Mutating a nanobody against a Vitreoscilla TPM domain

The target is a TPM domain-containing protein from Vitreoscilla, possibly just one domain of it.

Target sequence: MHTTNRFQRLWRHATASHKKWQQQFPKSLLTRIETLIAASEPKHLGQIRVVIENNMPLSDVWANVSPRERAWQCFGELGVWDTEYNTGVLLYIGWSDRALEIVADRGIARQVDEQVWQKICQQLSQAFVAQQFETGTETALQQLTDVLQAHIPRDGSHIADNELSDEVVVR

Starting nanobody: DVQLVESGGGVVQPGGSLRLSCVASGYTSRIIAMGWYRQAPGKEREKVAHISRSGSQRYADSAKGRFTISRDESKNTVYLQMNSLRPEDTAAYYCRAFIMEELDDYWGQGTLVTVSS

Computed backbone of the complex, before any changes:
């Protein structure tokens, strides 16, 4: 949830506990996410990246960078746009803002309405409120896979290497 | 929208250097990355180098160690420093910009680089 007070948001980001955050996203969950991404990508032309961020840089918080803007910054920084068919997609989890964003490159966005991503993020948010971080994240990745498979399926004539790392970016 | 203008191309001997510039104008606040592509006669356009707004750089294998991409945020300009040029680097070089939440490709008109002995 986005705050309405810049000072409250800055305080939340500045005082975010890495220990509490890491308890919800342990190494075992991160490894599971990477496995699901690897299992997903043969089914479609999409390249999935996941970013889980405890807090964004404080200068960006002060500049009032929104979680969606932050997701696009990560998209650019990680080269998610750098794929043969413009089919990169990023799931951004902003812990301190309680924010979830999916941002997709042009090869996907031309075929998938933004409301589809918003629905996935809303359901993931509900799972997080219910403290179902592992199950919620796994379900969101499956839903993302289903959308990609429906719109940009991999046919048998494409033998493309994995163009992006499957590694979850944790910050 | 965004307009991109390349400059700095020319004719150079093998082993020489050139610095390409790409100036972005218009609605540039939403650019998340810019990069360079090239197209040699009769070939497909290929990636050369890219730089994000935060300064993260990526290079094609053919460019690593010889080319350096950089940016000057105050001038909305991206540079490609090309060293140790080879005849196979001869191509039209194009600047590209990625805009957040926008589906259109933004390309410059290109600048020609010829490396001849």
């Amino acid at each position: 949830m986005h705050t309405t007070n810049r000072f409250q948001r800055l305080w939340r980001h500045a005082t975010a506990s890495h220990k509490k955050w890491q308890q919800q996203f342990p190494k075992s969950l991160l490894t599971r996410i990477e496995t699901l991404i690897a299992a997903s990508e043969p089914k479609h032309l999409g390249q999935i990246r996941v970013v889980i961020e405890n807090n964004m840089p404080l200068s960006d918080v002060w500049a009032n960078v929104s979680p969606r803007e932050r997701a696009w910054q990560c998209f650019g920084e990680l080269g998610v746009w750098d794929t043969e068919y413009n089919t990169g997609v990023l799931l951004y989890i902003g812990w301190s803002d309680r924010a979830l964003e999916i941002v997709a490159d042009r090869g996907i966005a031309r075929q998938v309405d933004e409301q589809v991503w918003q629905k996935i993020c809303q359901q993931l948010s509900q799972a997080f409120v219910a403290q179902q971080f592992e199950t919620g994240t796994e379900t969101a990745l499956q839903q993302l896979t289903d959308v990609l498979q429906a719109h940009i399926p991999r046919d048998g004539s494409h033998i493309a290497d994995n163009e992006l790392s499957d590694e979850v970016v944790v910050r | 929208d965004v307009q991109l203008v390349e400059s700095g191309g020319g004719v150079v001997q093998p082993g020489g250097s050139l610095r390409l510039s790409c100036v972005a104008s218009g609605y540039t606040s939403r650019i998340i990355a810019m990069g360079w592509y090239r197209q040699a006669p009769g070939k497909e356009r290929e990636k050369v180098a890219h730089i994000s707004r935060s300064g993260s750089q990526r290079y094609a294998d053919s460019a690593k160690g010889r080319f350096t991409i950089s940016r000057d945020e105050s001038k909305n300009t991206v540079y490609l420093q090309m060293n140790s040029l080879r005849p196979e680097d001869t191509a039209a070089y194009y600047c590209r910009a990625f805009i957040m939440e926008e589906l259109d490709d933004y390309w410059g008109q290109g600048t020609l680089v010829t490396v001849s002995s």

The site spans the target's helical W72 to L78, loop residues including W81, D82, D105 and R106, and helical A109 and R110. Numbering is sequential along each chain, not by an antibody scheme. All structures and binding effects here are computational predictions, not measurements. Each step mutates the parent, the best binder so far.

Problem. The binder's CDR2 serines S54 and S56 lie by target E77, the first only grazing it, and F98 in CDR3 rests against target W81, D105 and R106. Is S54T with S56V and F98Y an improvement?

Solution. Yes, a predicted improvement, and the new parent. T54 meets target Q73 and hydrogen-bonds to E77, which V56 also touches. Y98 keeps the ring's contacts, adds target F75 and hydrogen-bonds to target D105. The added hydrogen bonds may help, but the mutations share the credit.

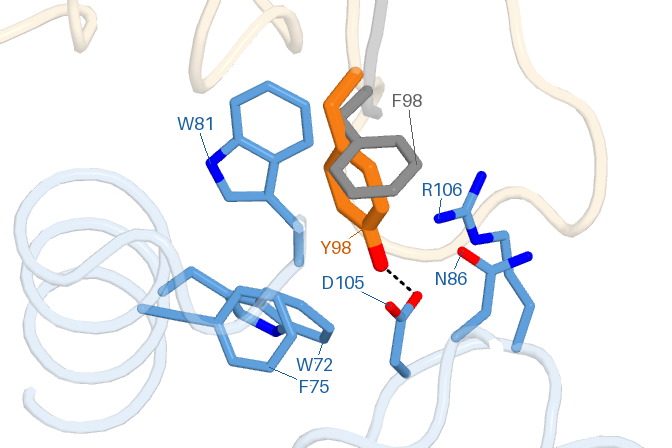
F98Y near target F75, W81, D105 and R106, with the old side chain gray, the new one orange and target residues blue. These views use one predicted model apiece and draw its polar contacts as dashes; some don't hold up in repeat predictions, and the text doesn't count them.

Problem. S52 in CDR2 sits against target E77. Would S52A make the complex more or less stable?

Solution. More stable in the model, so it is kept. A52 still touches E77, and binder H50 gains hydrogen bonds to the backbone of target G76 and E77. Shedding the hydroxyl may let CDR2 settle closer.

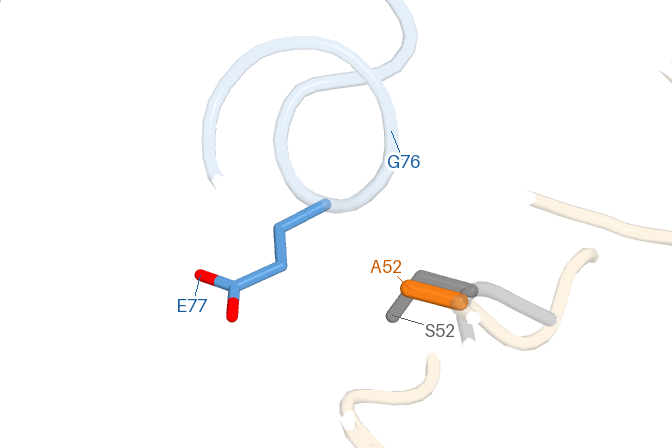
S52A beside target G76 and E77.

Problem. L103 in CDR3 makes a backbone hydrogen bond with target R110. Characterise the outcome of L103V.

Solution. Predicted binding is essentially unchanged, and the parent stays. Valine keeps the bond, which presumably needs no particular side chain.

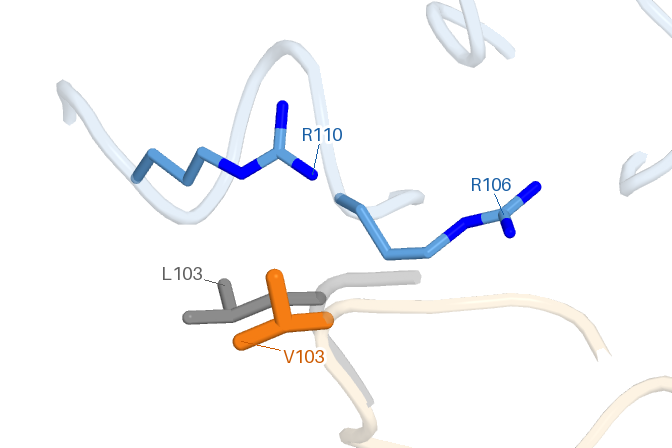
L103V beside target R106 and R110.

Problem. Binder T54 touches target Q73 and hydrogen-bonds to E77. Does T54Q improve binding?

Solution. No, a large predicted regression. Q54 retains Q73 but loses E77, and binder H50 loses its bond to target G76. Glutamine is probably too long to place its polar end where threonine holds its hydroxyl.

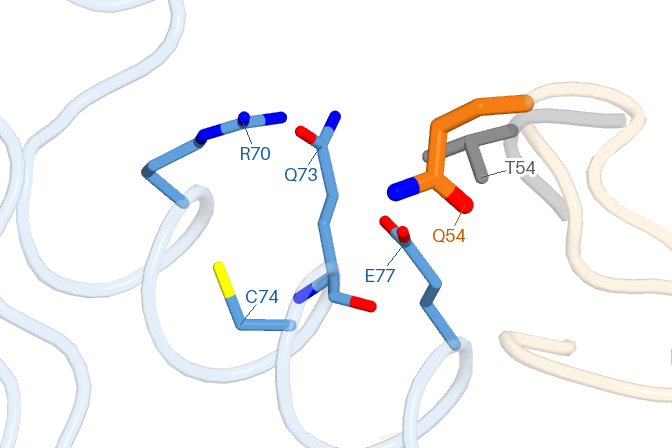
T54Q among target R70, Q73, C74 and E77.

Problem. In CDR3, M100 lies against target W72 and D104 brushes target R106. Would M100K with D104E raise or lower stability?

Solution. Modelled stability rises, and both are carried forward. K100 keeps W72 and forms a salt bridge with target E69, although binder E101 loses its bridge to target R68. E104 still only brushes R106. Lysine plausibly suits the spot, with a hydrocarbon stem for the ring and a charged tip for the acid.

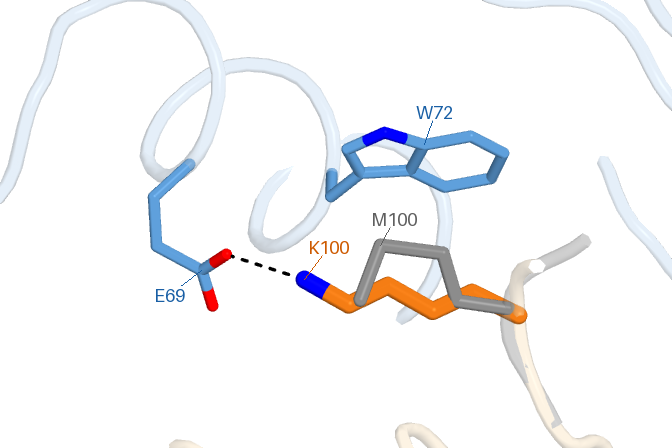
M100K beside target E69 and W72.

Problem. A33 in CDR1 touches target W81, while E102 in CDR3 grazes target R106. Characterise A33M with E102H.

Solution. Predicted binding is severely impaired. M33 still meets W81, and H102 has no lasting contact. Methionine may crowd a space that fits alanine, though the pair leaves the cause uncertain.

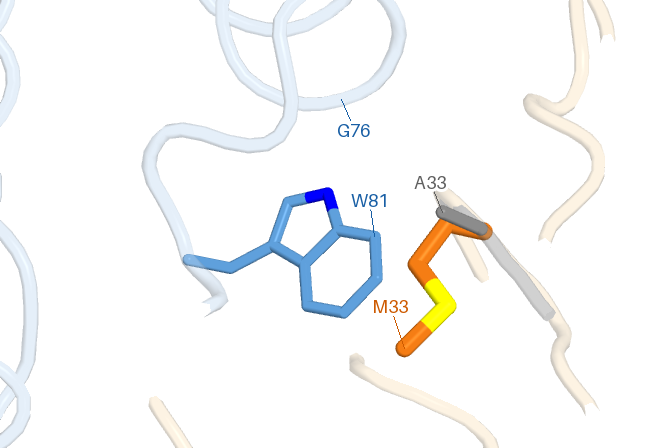
A33M beside target G76 and W81.

Problem. I32 in CDR1 contacts target G76, and binder L103 leans on target R110. Is I32E with L103P an improvement?

Solution. No; predicted binding is neither better nor worse, and the parent stands. E32 loses contact, and binder Y98 lets go of target D105. New backbone hydrogen bonds, from P103 to target N86 and binder E102 to target R106, may compensate.

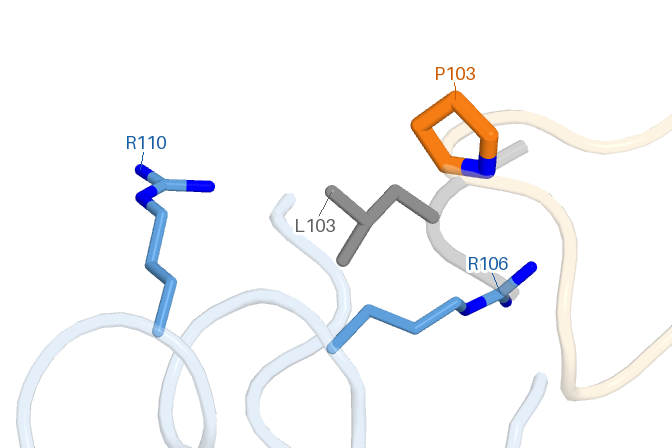
L103P beside target R106 and R110.

Problem. Binder E102 has only a glancing contact with target R106. Would E102T leave the complex more or less stable?

Solution. About equally stable by prediction, so it is not adopted. T102 has no steady partner, suggesting that the glutamate contributes little.

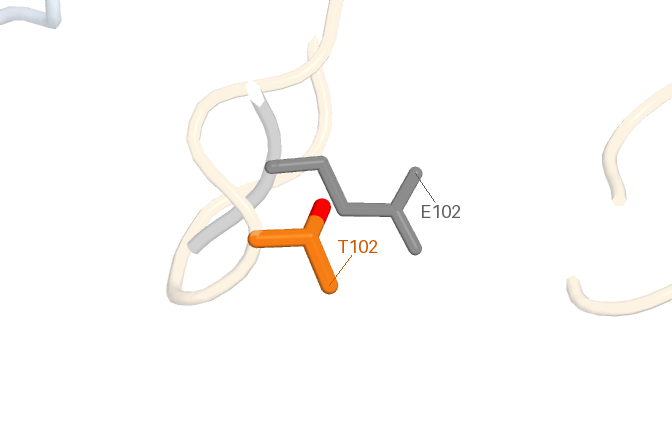
E102T, with no target residue near enough to draw.

Problem. Binder H50 touches target W81 and bonds to the G76 and E77 backbone. Binder Y98 contacts target F75, W81, D105 and R106, and binder L103 meets target R110. Characterise H50Q with Y98H and L103E.

Solution. Impaired binding is predicted. Q50 trades the backbone bonds for one to target D82. H98 hydrogen-bonds to target R106 but loses F75 and D105, while E103 forms a salt bridge with R110. The new polar links apparently cannot replace what is lost.

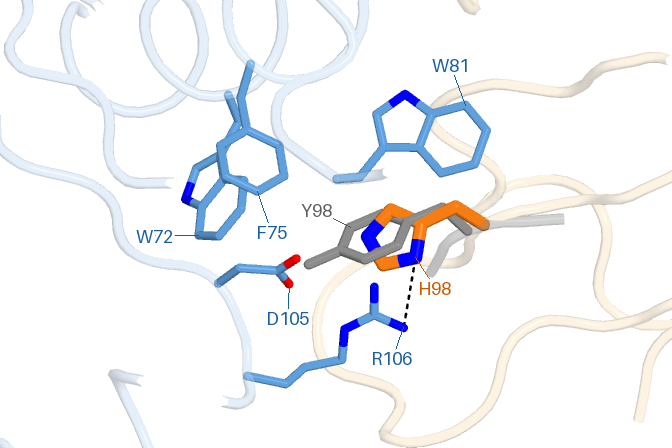
Y98H among target W72, F75, W81, D105 and R106.

Problem. Binder A33 touches target W81, R53 in CDR2 has no steady partner, and binder E102 skims target R106. Does A33L with R53H and E102L improve binding?

Solution. No, a large predicted regression. The model finds no reliable placement for the binder, so contacts cannot explain it. Bulk at binder position 33 is again a suspect.

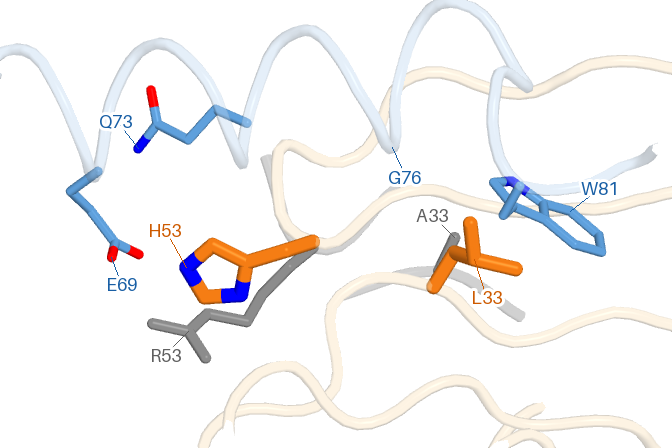
A33L and R53H, with target E69, Q73, G76 and W81.

Problem. R30 in CDR1 has no steady contact. R58 in CDR2 touches target L78 near the like-charged target R49, and binder K100 engages target E69 and W72. Would R30G with R58N and K100M raise or lower stability?

Solution. Modelled stability falls. G30 and N58 have no steady partners, and M100 keeps W72 without the E69 salt bridge. This fits a preference for lysine, without isolating it.

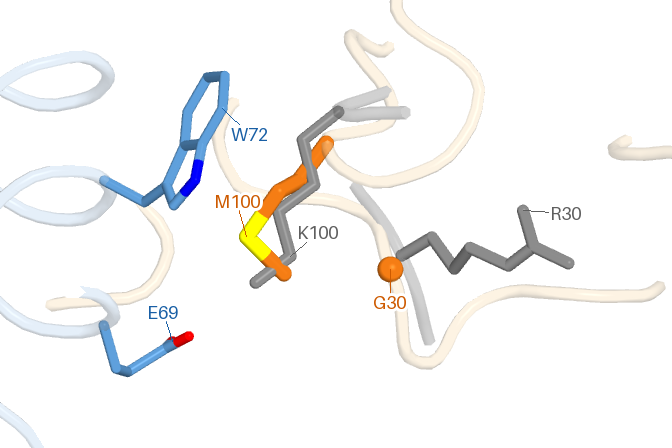
K100M and R30G, with target E69 and W72.

Problem. Binder Y98 lies against target F75, W81 and R106 and hydrogen-bonds to target D105. Characterise Y98E.

Solution. Predicted binding is greatly impaired. E98 keeps W81 and forms a salt bridge with R106, but loses F75 and puts negative charge beside target D105. Losing the ring and replacing a hydrogen bond with repulsion probably both hurt.

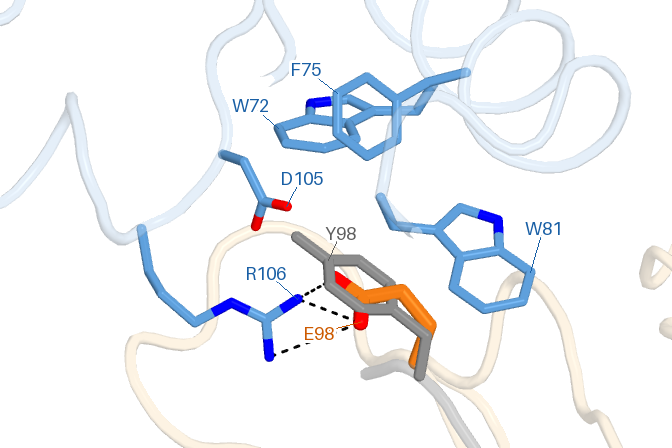
Y98E among target W72, F75, W81, D105 and R106.

Problem. Binder I32 touches target G76, and binder V56 touches target E77. Is I32W with V56K an improvement?

Solution. No, a predicted regression. W32 contacts target W72 instead, K56 meets E77 without a salt bridge, and binder Y98 loses target D105. The larger side chains may shift the fit unfavorably.

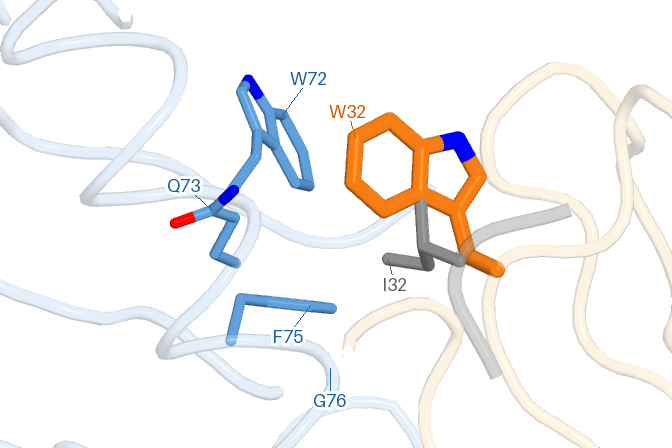
I32W near target W72, Q73, F75 and G76.

Problem. Binder R58 touches target L78 near target R49. In CDR3, I99 has no steady contact, and the binder's D105 forms a salt bridge with target R106. Would R58A with I99D and D105S make the complex more or less stable?

Solution. More stable by prediction, giving a new parent. A58 and D99 have no steady contacts, and S105 only brushes R106. Binder R96 now hydrogen-bonds to the target W81 backbone and no longer crowds R106 with like charge. Relieved repulsion may contribute, but removing R58 also featured in a losing step, so it cannot take the credit alone.

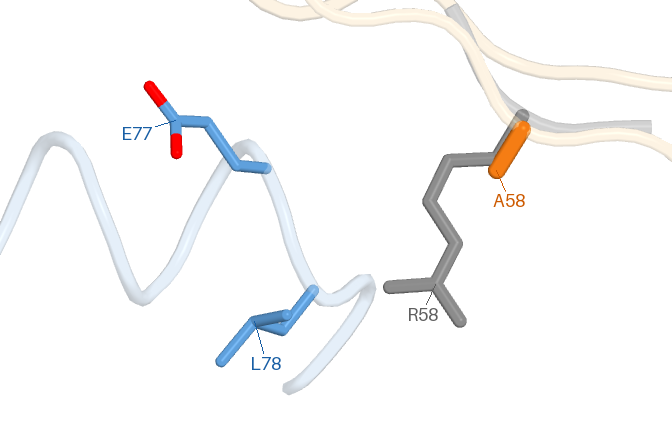
R58A beside target E77 and L78.

Problem. Binder L103 now meets target W72 and R106, while binder E104 touches R106 and forms a salt bridge with target R110. Characterise L103Q with E104G.

Solution. Predicted binding is about unchanged, and the parent stays. Q103 keeps both neighbors and hydrogen-bonds to the backbone of target A104, perhaps offsetting the salt bridge that G104 gives up.

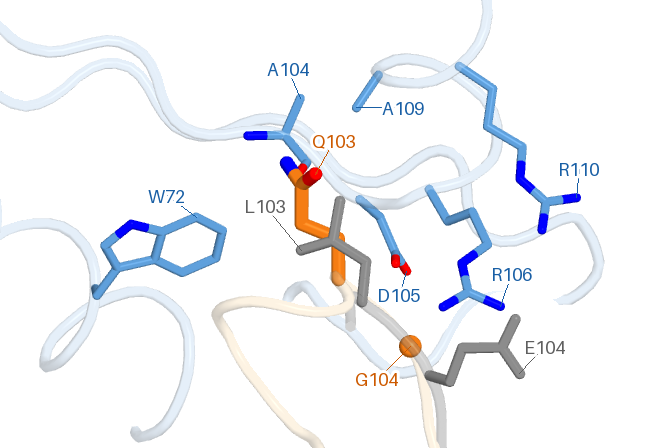
L103Q and E104G near target W72, A104, R106 and R110.

Problem. M34 in CDR1 has no steady contact, and binder E102 now makes a backbone hydrogen bond with target R110. Does M34T with E102T improve binding?

Solution. No; it is predicted to be neither better nor worse, and is not kept. T34 stays out of contact and T102 preserves the backbone bond, so neither original side chain seems essential.

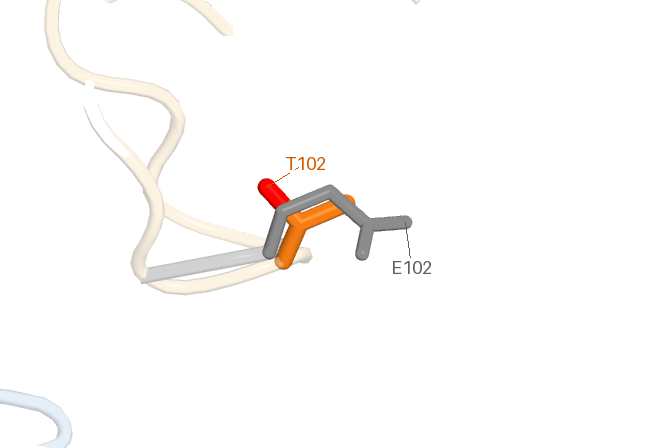
E102T, with no target residue close enough to show.

Problem. Binder A33 meets target G76 and W81, binder Y98 engages target F75, W81 and D105, and binder S105 grazes target R106. Would A33L with Y98A and S105N raise or lower stability?

Solution. Predicted stability drops sharply, and no trustworthy binding arrangement emerges. Crowding by L33 and loss of the ring at binder position 98 are plausible causes, with no contacts to confirm them.

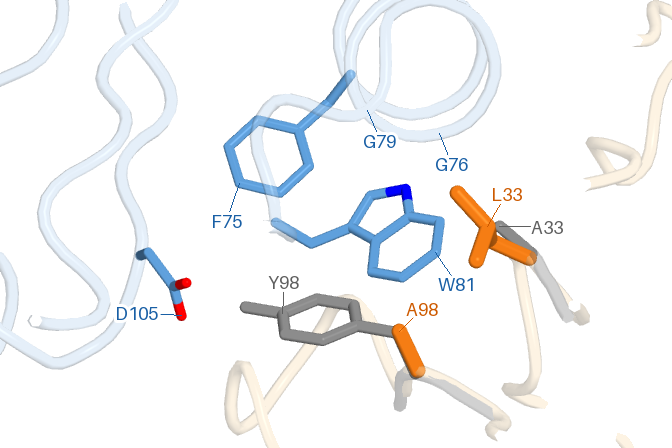
Y98A and A33L laid onto the parent's pose, near target F75, G76, W81 and D105.

Problem. Binder A33 and Y98 share target W81, Y98 also reaches target F75 and D105, and binder S105 skims target R106. Characterise A33S with Y98R and S105N.

Solution. Severely impaired binding is predicted. S33 keeps alanine's contacts, and N105 remains marginal. R98 forms a salt bridge with target D105 and bonds to the W81 backbone, but loses F75, while binder R96 loses its own bond to W81. Charge pairing seems a poor substitute for the ring, though the other mutations may contribute.

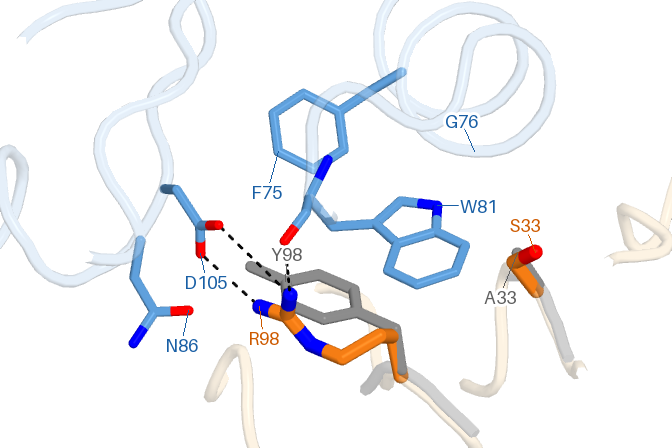
Y98R and A33S near target F75, G76, W81 and D105.

The best design carries S52A, S54T, S56V, R58A, F98Y, I99D, M100K, D104E and D105S. It is predicted to bind far better than the start, with a confidently modelled interface.

Final sequence: DVQLVESGGGVVQPGGSLRLSCVASGYTSRIIAMGWYRQAPGKEREKVAHIARTGVQAYADSAKGRFTISRDESKNTVYLQMNSLRPEDTAAYYCRAYDKEELESYWGQGTLVTVSS

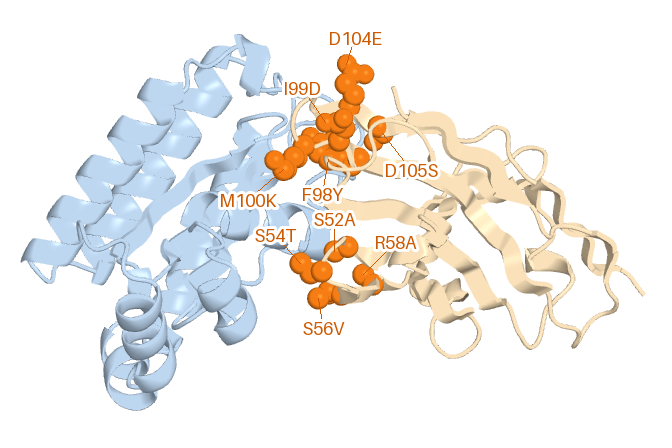
The final complex, with the target pale blue, the binder pale orange and side chains changed from the start as orange spheres.

The predictions favor a binder that surrounds target W81 with A33, H50, R96 and Y98, while framework Y37 and K47 join R96 at target D82. Tyrosine suits binder position 98, offering a ring to target F75 and W81 and a hydroxyl to target D105. Around target E77, they favor compact CDR2 residues: A52, the hydrogen-bonding T54 and V56. Lysine appears to suit binder position 100 beside target W72, although its E69 salt bridge is absent from the final model. Binder positions 102 to 104, facing target R106 and R110, tolerate more variety.

The predictions argue against glutamine at binder position 54 and against replacing Y98, even to gain a salt bridge. They also favor leaving A33 alone: every variant that changes it fares far worse, though always alongside other mutations.